# A nanobody against a NifU C-terminal domain protein

The target was a NIF system FeS cluster assembly NifU C-terminal domain-containing protein from a Dehalococcoidia bacterium, possibly a single domain of it. Its site was mostly helical, mixing nonpolar and polar side chains beside a loop bearing glutamate and cysteine.

Target sequence: MTTNTDPGIDNILRNVQVVAASEGGSIEFIEAAGSKLVIEYTPGVNEECPECVPTHDLIKMMMKTSVSVHAPYITEIEVR

Starting nanobody: QVQLVESGGGLVQAGGSLRLSCAASGRTRSLILVGWFRQAPGKEREFVAAILWFNGITYYADSVKGRFTISRDNAKNTVYLQMNSLKPEDTAVYYCAASHRFKSVNDEDYYSYWGQGTQVTVSS

Modelled complex:
């Protein structure tokens, strides 16, 4: 089980996880190495509102907007 | 799947202030973007301000920067537009809009949900 000790990254993951989980998805921290953050996103399903389910690109964008405030040393984000 | 209801519009003299509210209901926890647009008589609808729901980052049209402030109250699922130093050119119907997507804050085509609008009239 990989854990993260950066409070800024923890805040980003918490905020993104709320959105991901609201449509049945999940976020898993994989690693933070130097300026690179890697997470895994498993999307949920919503047949009545497919656009409500975040895409991998949306998750990456949300993290990009958040790192500029909470972890500005992160310059590369990979959403698996 | 999201309903938006605006309130707080009215008549105000130039230099005055007004606060608009946009109450959201429905699938609000997965909203990404909430914003305000306005349409003056005889003009196209234009972007005013937007806020990212999940992290609170804000965006403003150049014409309102420094005068308008967008904010949110997560407990009430409500977004506010505080309008200060109002000018007659701010006269318009103001619309609240929202989206589960984030592609462009200033393009109304990317907003999926819209309120009915609230009239703001600024007298000279």
């Amino acid at each position: 089980m990989t854990t993260n000790t950066d409070p800024g990254i923890d805040n980003i993951l918490r905020n993104v996880q709320v959105v991901a989980a609201s449509e049945g998805g999940s976020i898993e921290f994989i690693e933070a190495a130097g300026s690179k953050l890697v997470i895994e996103y498993t999307p949920g399903v919503n047949e009545e509102c497919p656009e409500c389910v975040p895409t991998h690109d949306l998750i990456k964008m949300m993290m990009k907007t958040s790192v500029s405030v909470h972890a500005p040393y992160i310059t590369e984000i990979e959403v698996r | 799947q999201v309903q938006l209801v605006e309130s707080g519009g009215g008549l105000v003299q130039a230099g005055g202030s007004l606060r608009l509210s946009c109450a959201a209901s429905g699938r609000t926890r997965s909203l990404i973007l909430v914003g305000w647009f306005r349409q003056a008589p005889g003009k196209e609808r234009e972007f005013v301000a937007a806020i990212l729901w999940f992290n609170g980052i804000t965006y403003y049209a150049d014409s309102v920067k420094g005068r308008f402030t967008i904010s949110r109250d997560n407990a009430k699922n409500t977004v506010y537009l505080q309008m200060n130093s109002l000018k007659p050119e701010d006269t318009a119907v103001y619309y609240c809009a929202a989206s589960h997507r984030f592609k462009s804050v200033n393009d109304e085509d990317y907003y999926s949900y819209w309120g009915q609008g609230t009239q703001v009239t600024v007298s000279s």

Residues are numbered sequentially along each chain, not by an antibody scheme. All structures were computer models, and every effect on binding was predicted from them rather than measured. Each round edited the nanobody and compared the result with the best design so far, called the reference.

## Round 1

Changing serine 30 to aspartate and serine 112 to tyrosine was predicted to impair binding. Ser30, in CDR1, had hydrogen-bonded to target Glu23, while Ser112, in CDR3, only grazed target Glu51. The variant could not be placed reliably, perhaps because aspartate would repel Glu23.

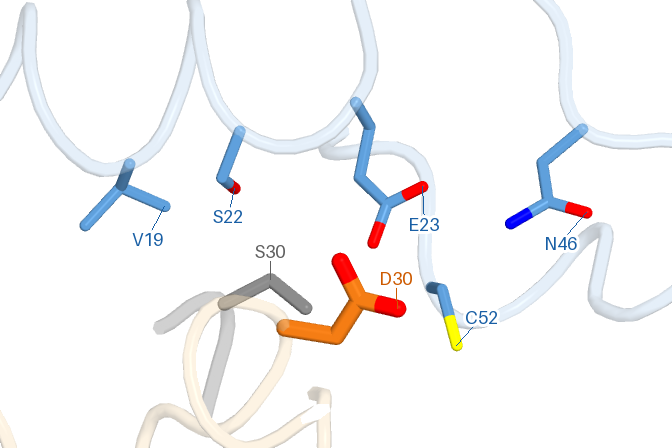
Serine 30 to aspartate near target Glu23, overlaid on the earlier pose, with the old side chain gray, the new orange and target residues blue. Throughout, dashed lines are the polar contacts of just the one model drawn; the discussion ignores those that don't recur across predictions.

## Round 2

With isoleucine 57 changed to arginine and phenylalanine 102 to serine, predicted binding was reduced. Ile57 (CDR2) had rested on target Thr65, and Phe102 (CDR3) on target Met61. No dependable pose emerged, possibly because both replacements put polar groups where nonpolar ones had fitted.

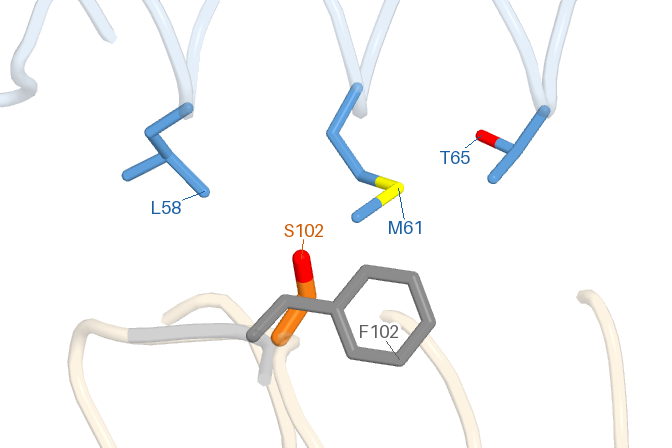
Phenylalanine 102 to serine, overlaid on the earlier pose, with target Leu58, Met61 and Thr65.

## Round 3

The edits arginine 27 to glycine and leucine 52 to phenylalanine gave what was expected to be a weaker binder. Glycine could not keep the salt bridge from CDR1 to target Glu23, and phenylalanine enlarged a CDR2 side chain lying against target Thr65. Either might explain the uncertain pose.

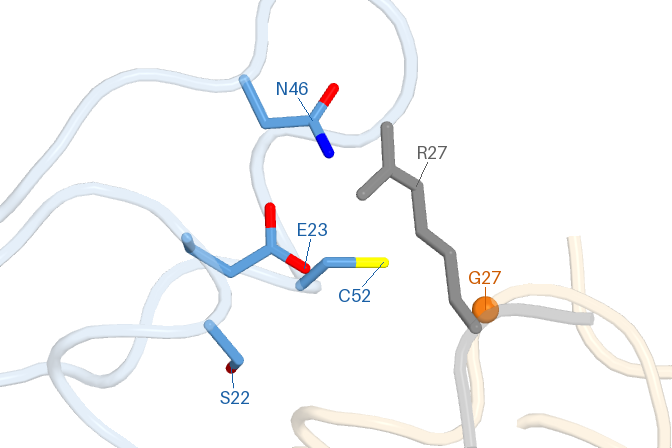
Arginine 27 to glycine near target Ser22, Glu23, Asn46 and Cys52.

## Round 4

Changing tyrosine 110 to glutamate was predicted to improve binding, and this design became the reference. Neither side chain at this CDR3 position touched the target consistently, so direct contacts did not explain the gain.

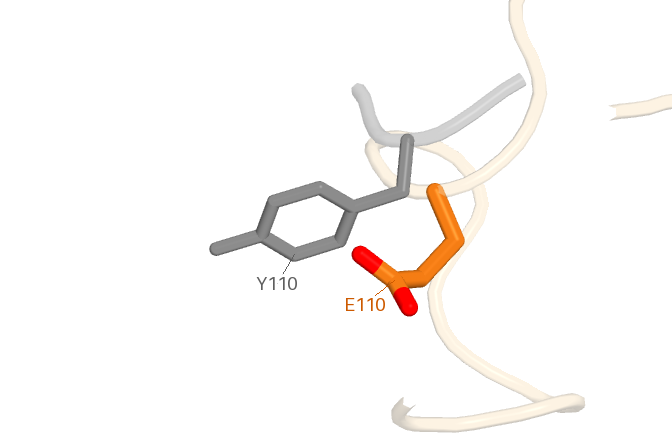
Tyrosine 110 to glutamate, with no target residue close enough to draw.

## Round 5

After leucine 52 was changed to asparagine and arginine 101 to histidine, the modelled interaction got much weaker. Arg101 (CDR3) had lacked a lasting target contact, whereas Leu52 had leaned on target Thr65. A polar amide may have suited that spot poorly, but the pose was unresolved and the edits inseparable.

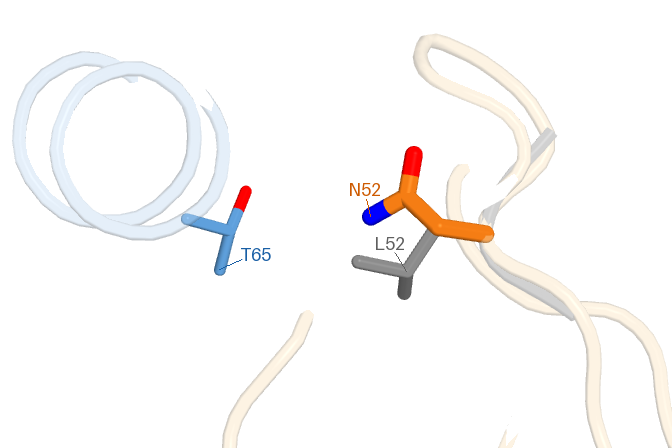
Leucine 52 to asparagine, overlaid on the earlier pose, beside target Thr65.

## Round 6

Changing histidine 100 to lysine and phenylalanine 102 to tryptophan reduced predicted binding. In the reference, His100 (CDR3) lay against target Cys52, and Phe102 against target Met61 and Thr65. The variant had no trustworthy pose; losing the flat ring at 100 or enlarging the one at 102 could have spoiled the fit.

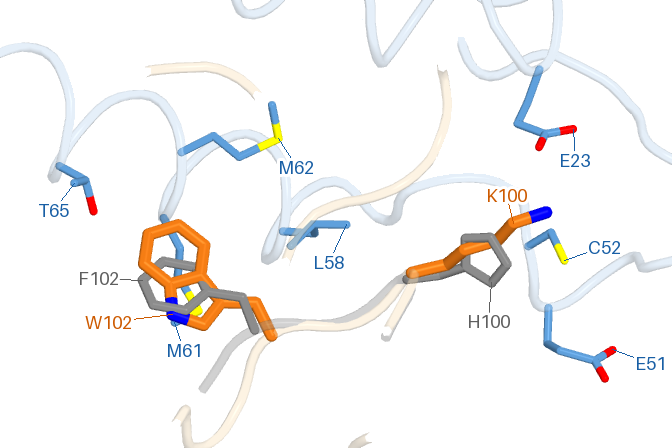
Histidine 100 to lysine and phenylalanine 102 to tryptophan, with target residues including Cys52, Met61 and Thr65.

## Round 7

A variant with asparagine 55 changed to valine and phenylalanine 102 to asparagine was expected to be a much weaker binder. Asn55 (CDR2) had hydrogen-bonded to target Thr65 and Ser66, which valine's side chain cannot do, while position 102 lost its nonpolar ring beside target Met61. The model settled on no clear arrangement.

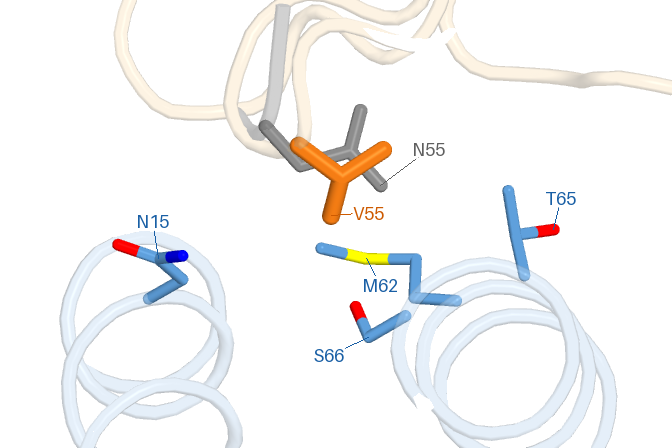
Asparagine 55 to valine near target Asn15, Met62, Thr65 and Ser66.

## Round 8

Changing isoleucine 57 to glutamine and histidine 100 to tyrosine left predicted binding essentially unchanged. Tyr100 reached target Glu51 as well as Cys52, and binder Tyr113 also met Glu51. However, Gln57 only brushed target Thr65, and binder Asn55 lost its hydrogen bond to that residue. Gains and losses may have cancelled, and the reference stayed.

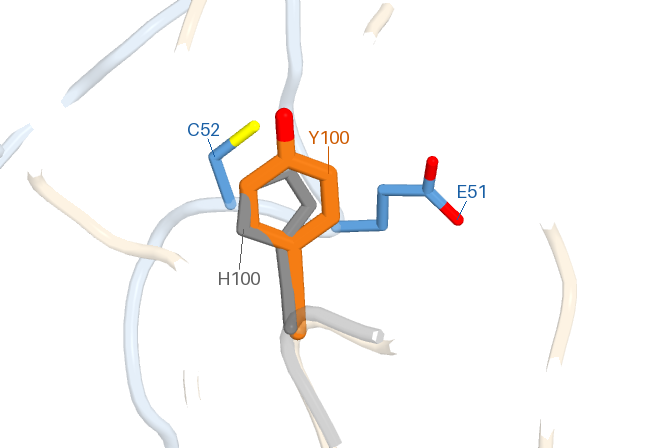
Histidine 100 to tyrosine beside target Glu51 and Cys52.

## Round 9

Changing phenylalanine 102 to glycine and glutamate 110 back to tyrosine was predicted to impair binding severely. Glycine left no side chain to cover target Met61 and Thr65, and the reversion undid the edit from round 4. Both may have contributed, though no reliable pose was available to inspect.

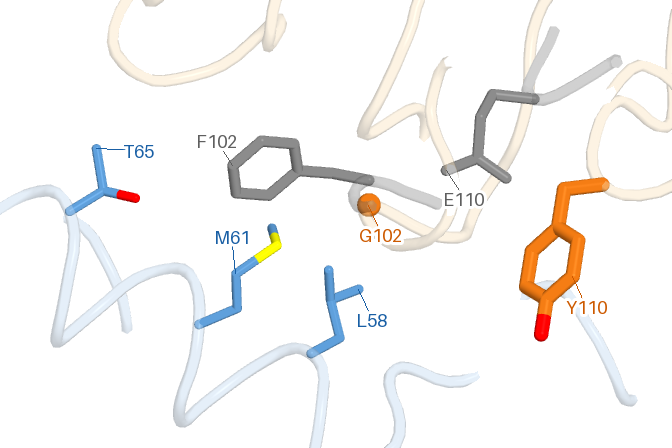
Phenylalanine 102 to glycine and glutamate 110 to tyrosine, with target Leu58, Met61 and Thr65.

## Round 10

When leucine 52 alone was changed to tyrosine, the modelled interaction got weaker. The leucine's contact with target Thr65 gave way to an uncertain pose, suggesting that this spot accepted a branched aliphatic group more readily than a large ring.

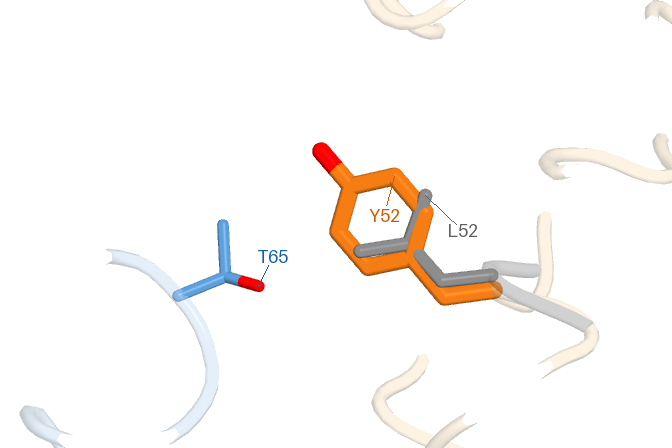
Leucine 52 to tyrosine beside target Thr65.

## Round 11

Changing tyrosine 59 to proline and tyrosine 113 to arginine sharply reduced predicted binding. Tyr59 (CDR2) had only skimmed target Thr65, and Tyr113 (CDR3) had no persistent contact in the reference, so lost contacts explained little. Proline may have distorted the backbone, but the variant could not be positioned with confidence.

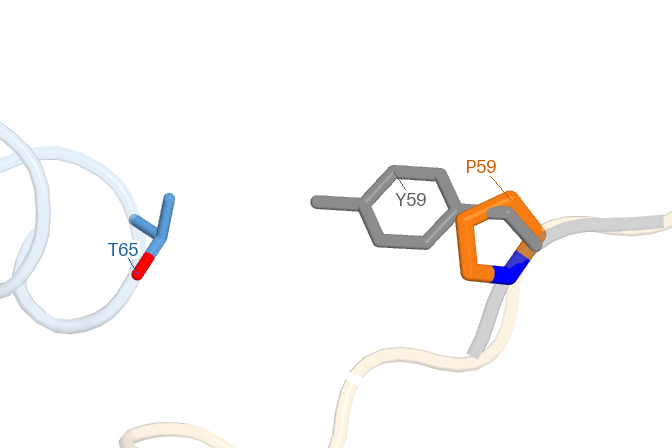
Tyrosine 59 to proline, overlaid on the earlier pose, near target Thr65.

## Round 12

With histidine 100 changed to tyrosine and phenylalanine 102 to leucine, the design was expected to be a stronger binder and became the reference. Tyr100 again added target Glu51 to the Cys52 contact. Leu102 kept target Met61 and exchanged Thr65 for Met62, a plausible match of nonpolar side chains. Neither edit was tested alone, so the credit belonged to the pair.

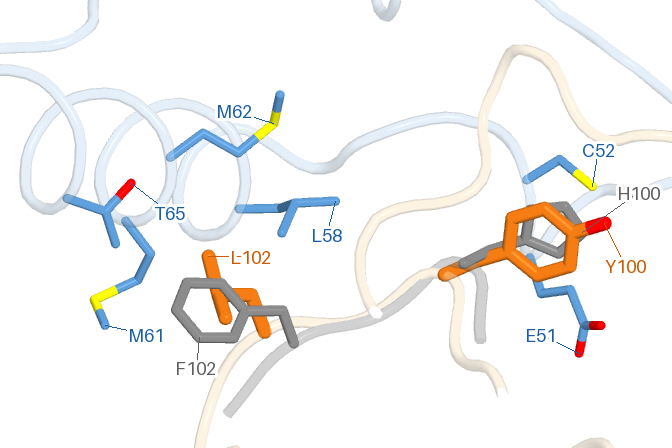
Histidine 100 to tyrosine and phenylalanine 102 to leucine, with target residues including Glu51, Cys52, Met61 and Met62.

## Round 13

Changing tyrosine 100 to phenylalanine was predicted to impair binding. Without its hydroxyl, the ring left target Glu51 and Cys52 and merely grazed target Leu58. Binder Gln1, in the framework, lost its hydrogen bond to the backbone of target Glu48 and its contact with Cys49, and binder Ser30 lost its bond to target Glu23. The hydroxyl may have helped seat the wider interface.

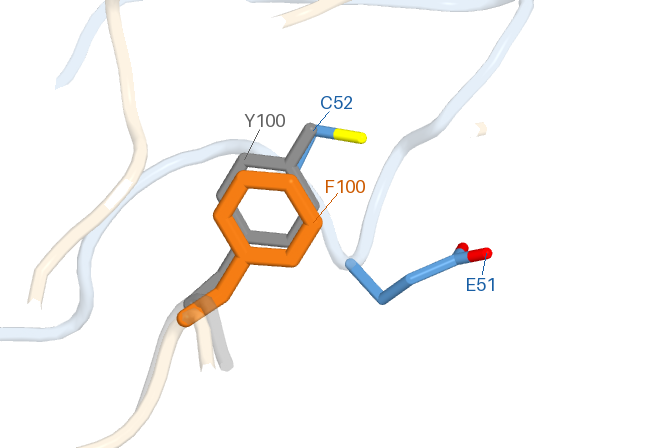
Tyrosine 100 to phenylalanine near target Glu51 and Cys52.

## Round 14

The edits arginine 29 to methionine and tryptophan 53 to leucine greatly improved predicted binding, giving a new reference. In CDR1, Arg29 had only brushed target Val19 and Ser22, whereas Met29 settled against Ser22. Position 53 (CDR2) made no consistent contact before or after, but neighbouring Phe54 gained a backbone hydrogen bond to target Asn15. The smaller leucine may have let that loop adjust, though neither edit was isolated.

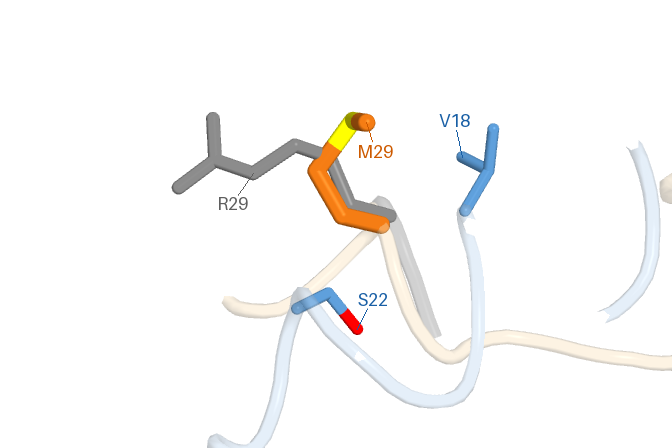
Arginine 29 to methionine beside target Val18 and Ser22.

## Round 15

Changing leucine 52 to histidine made the modelled interaction much weaker. The leucine had still rested on target Thr65, and the variant had no dependable pose. As with the earlier replacements here, a flatter or more polar group seemed a poor substitute.

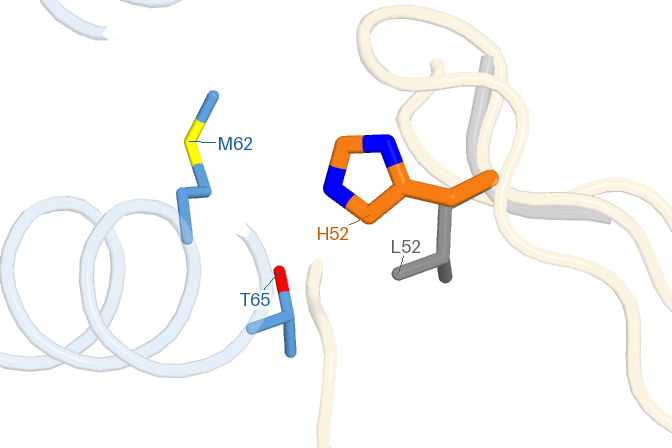
Leucine 52 to histidine, overlaid on the earlier pose, near target Met62 and Thr65.

## Round 16

Changing tyrosine 100 to phenylalanine, now in the newer reference, was predicted to impair binding greatly. The ring kept target Cys52 but lost Glu51. Binder Gln1 again let go of target Glu48 and Cys49, and binder Phe54 lost its bond to target Asn15. The hydroxyl thus appeared to matter in both backgrounds, although no hydrogen bond from it was identified.

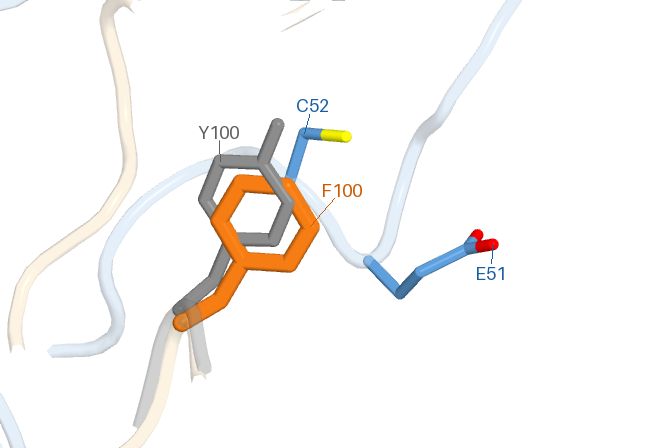
Tyrosine 100 to phenylalanine in the newer reference, beside target Glu51 and Cys52.

## Round 17

Changing phenylalanine 54 to aspartate and leucine 102 to isoleucine strongly reduced predicted binding. Phe54 had covered target Met62 while its backbone bonded to Asn15, and Leu102 had touched target Met61 and Met62. The pose became uncertain, perhaps because a charge faced methionine or because isoleucine branches closer to the backbone.

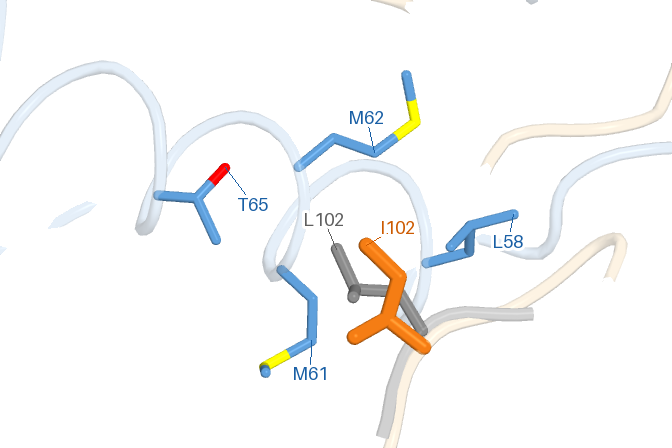
Leucine 102 to isoleucine, overlaid on the earlier pose, with target Leu58, Met61, Met62 and Thr65.

## What this target wants from a binder

The best design came from round 14 and carried Met29, Leu53, Tyr100, Leu102 and Glu110. It had a confidently modelled interface and was expected to be a much stronger binder than the start.

Final nanobody: QVQLVESGGGLVQAGGSLRLSCAASGRTMSLILVGWFRQAPGKEREFVAAILLFNGITYYADSVKGRFTISRDNAKNTVYLQMNSLKPEDTAVYYCAASYRLKSVNDEDEYSYWGQGTQVTVSS

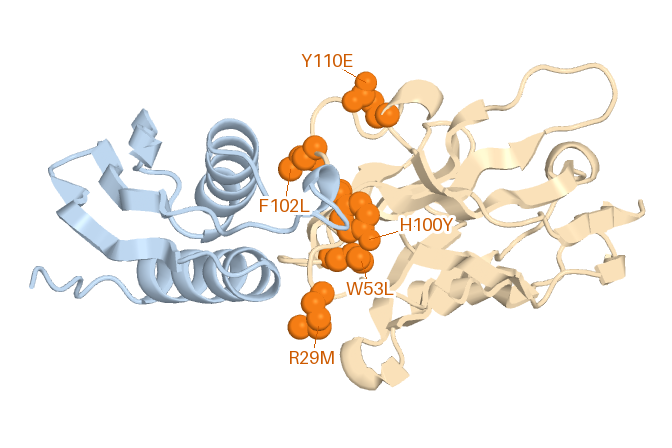
The final complex, with the target pale blue, the binder pale orange and side chains differing from the start as orange spheres.

The predictions favored nonpolar binder side chains over the helices: Ile32 on target Val19, Leu58 and Met62, Phe54 on Met62, Leu102 on both methionines, Leu52 on Thr65, and Ile57 on Thr65 and Val69. Around these, the best model paired binder Arg27 and Ser30 with target Glu23, Asn55 with Thr65 and Ser66, Gln1 with the Glu48 backbone, and Tyr113 with Glu51.

Single edits gave the firmest support, favoring leucine at binder position 52, tyrosine over phenylalanine at 100, and glutamate over tyrosine at 110. Met29 with Leu53 was favored only as a pair. The predictions argued against rings at 52 and, less certainly because the edits were paired, against acidic residues at 30 or 54, loss of Arg27 or Asn55, proline at 59, and tiny, polar or oversized residues at 102.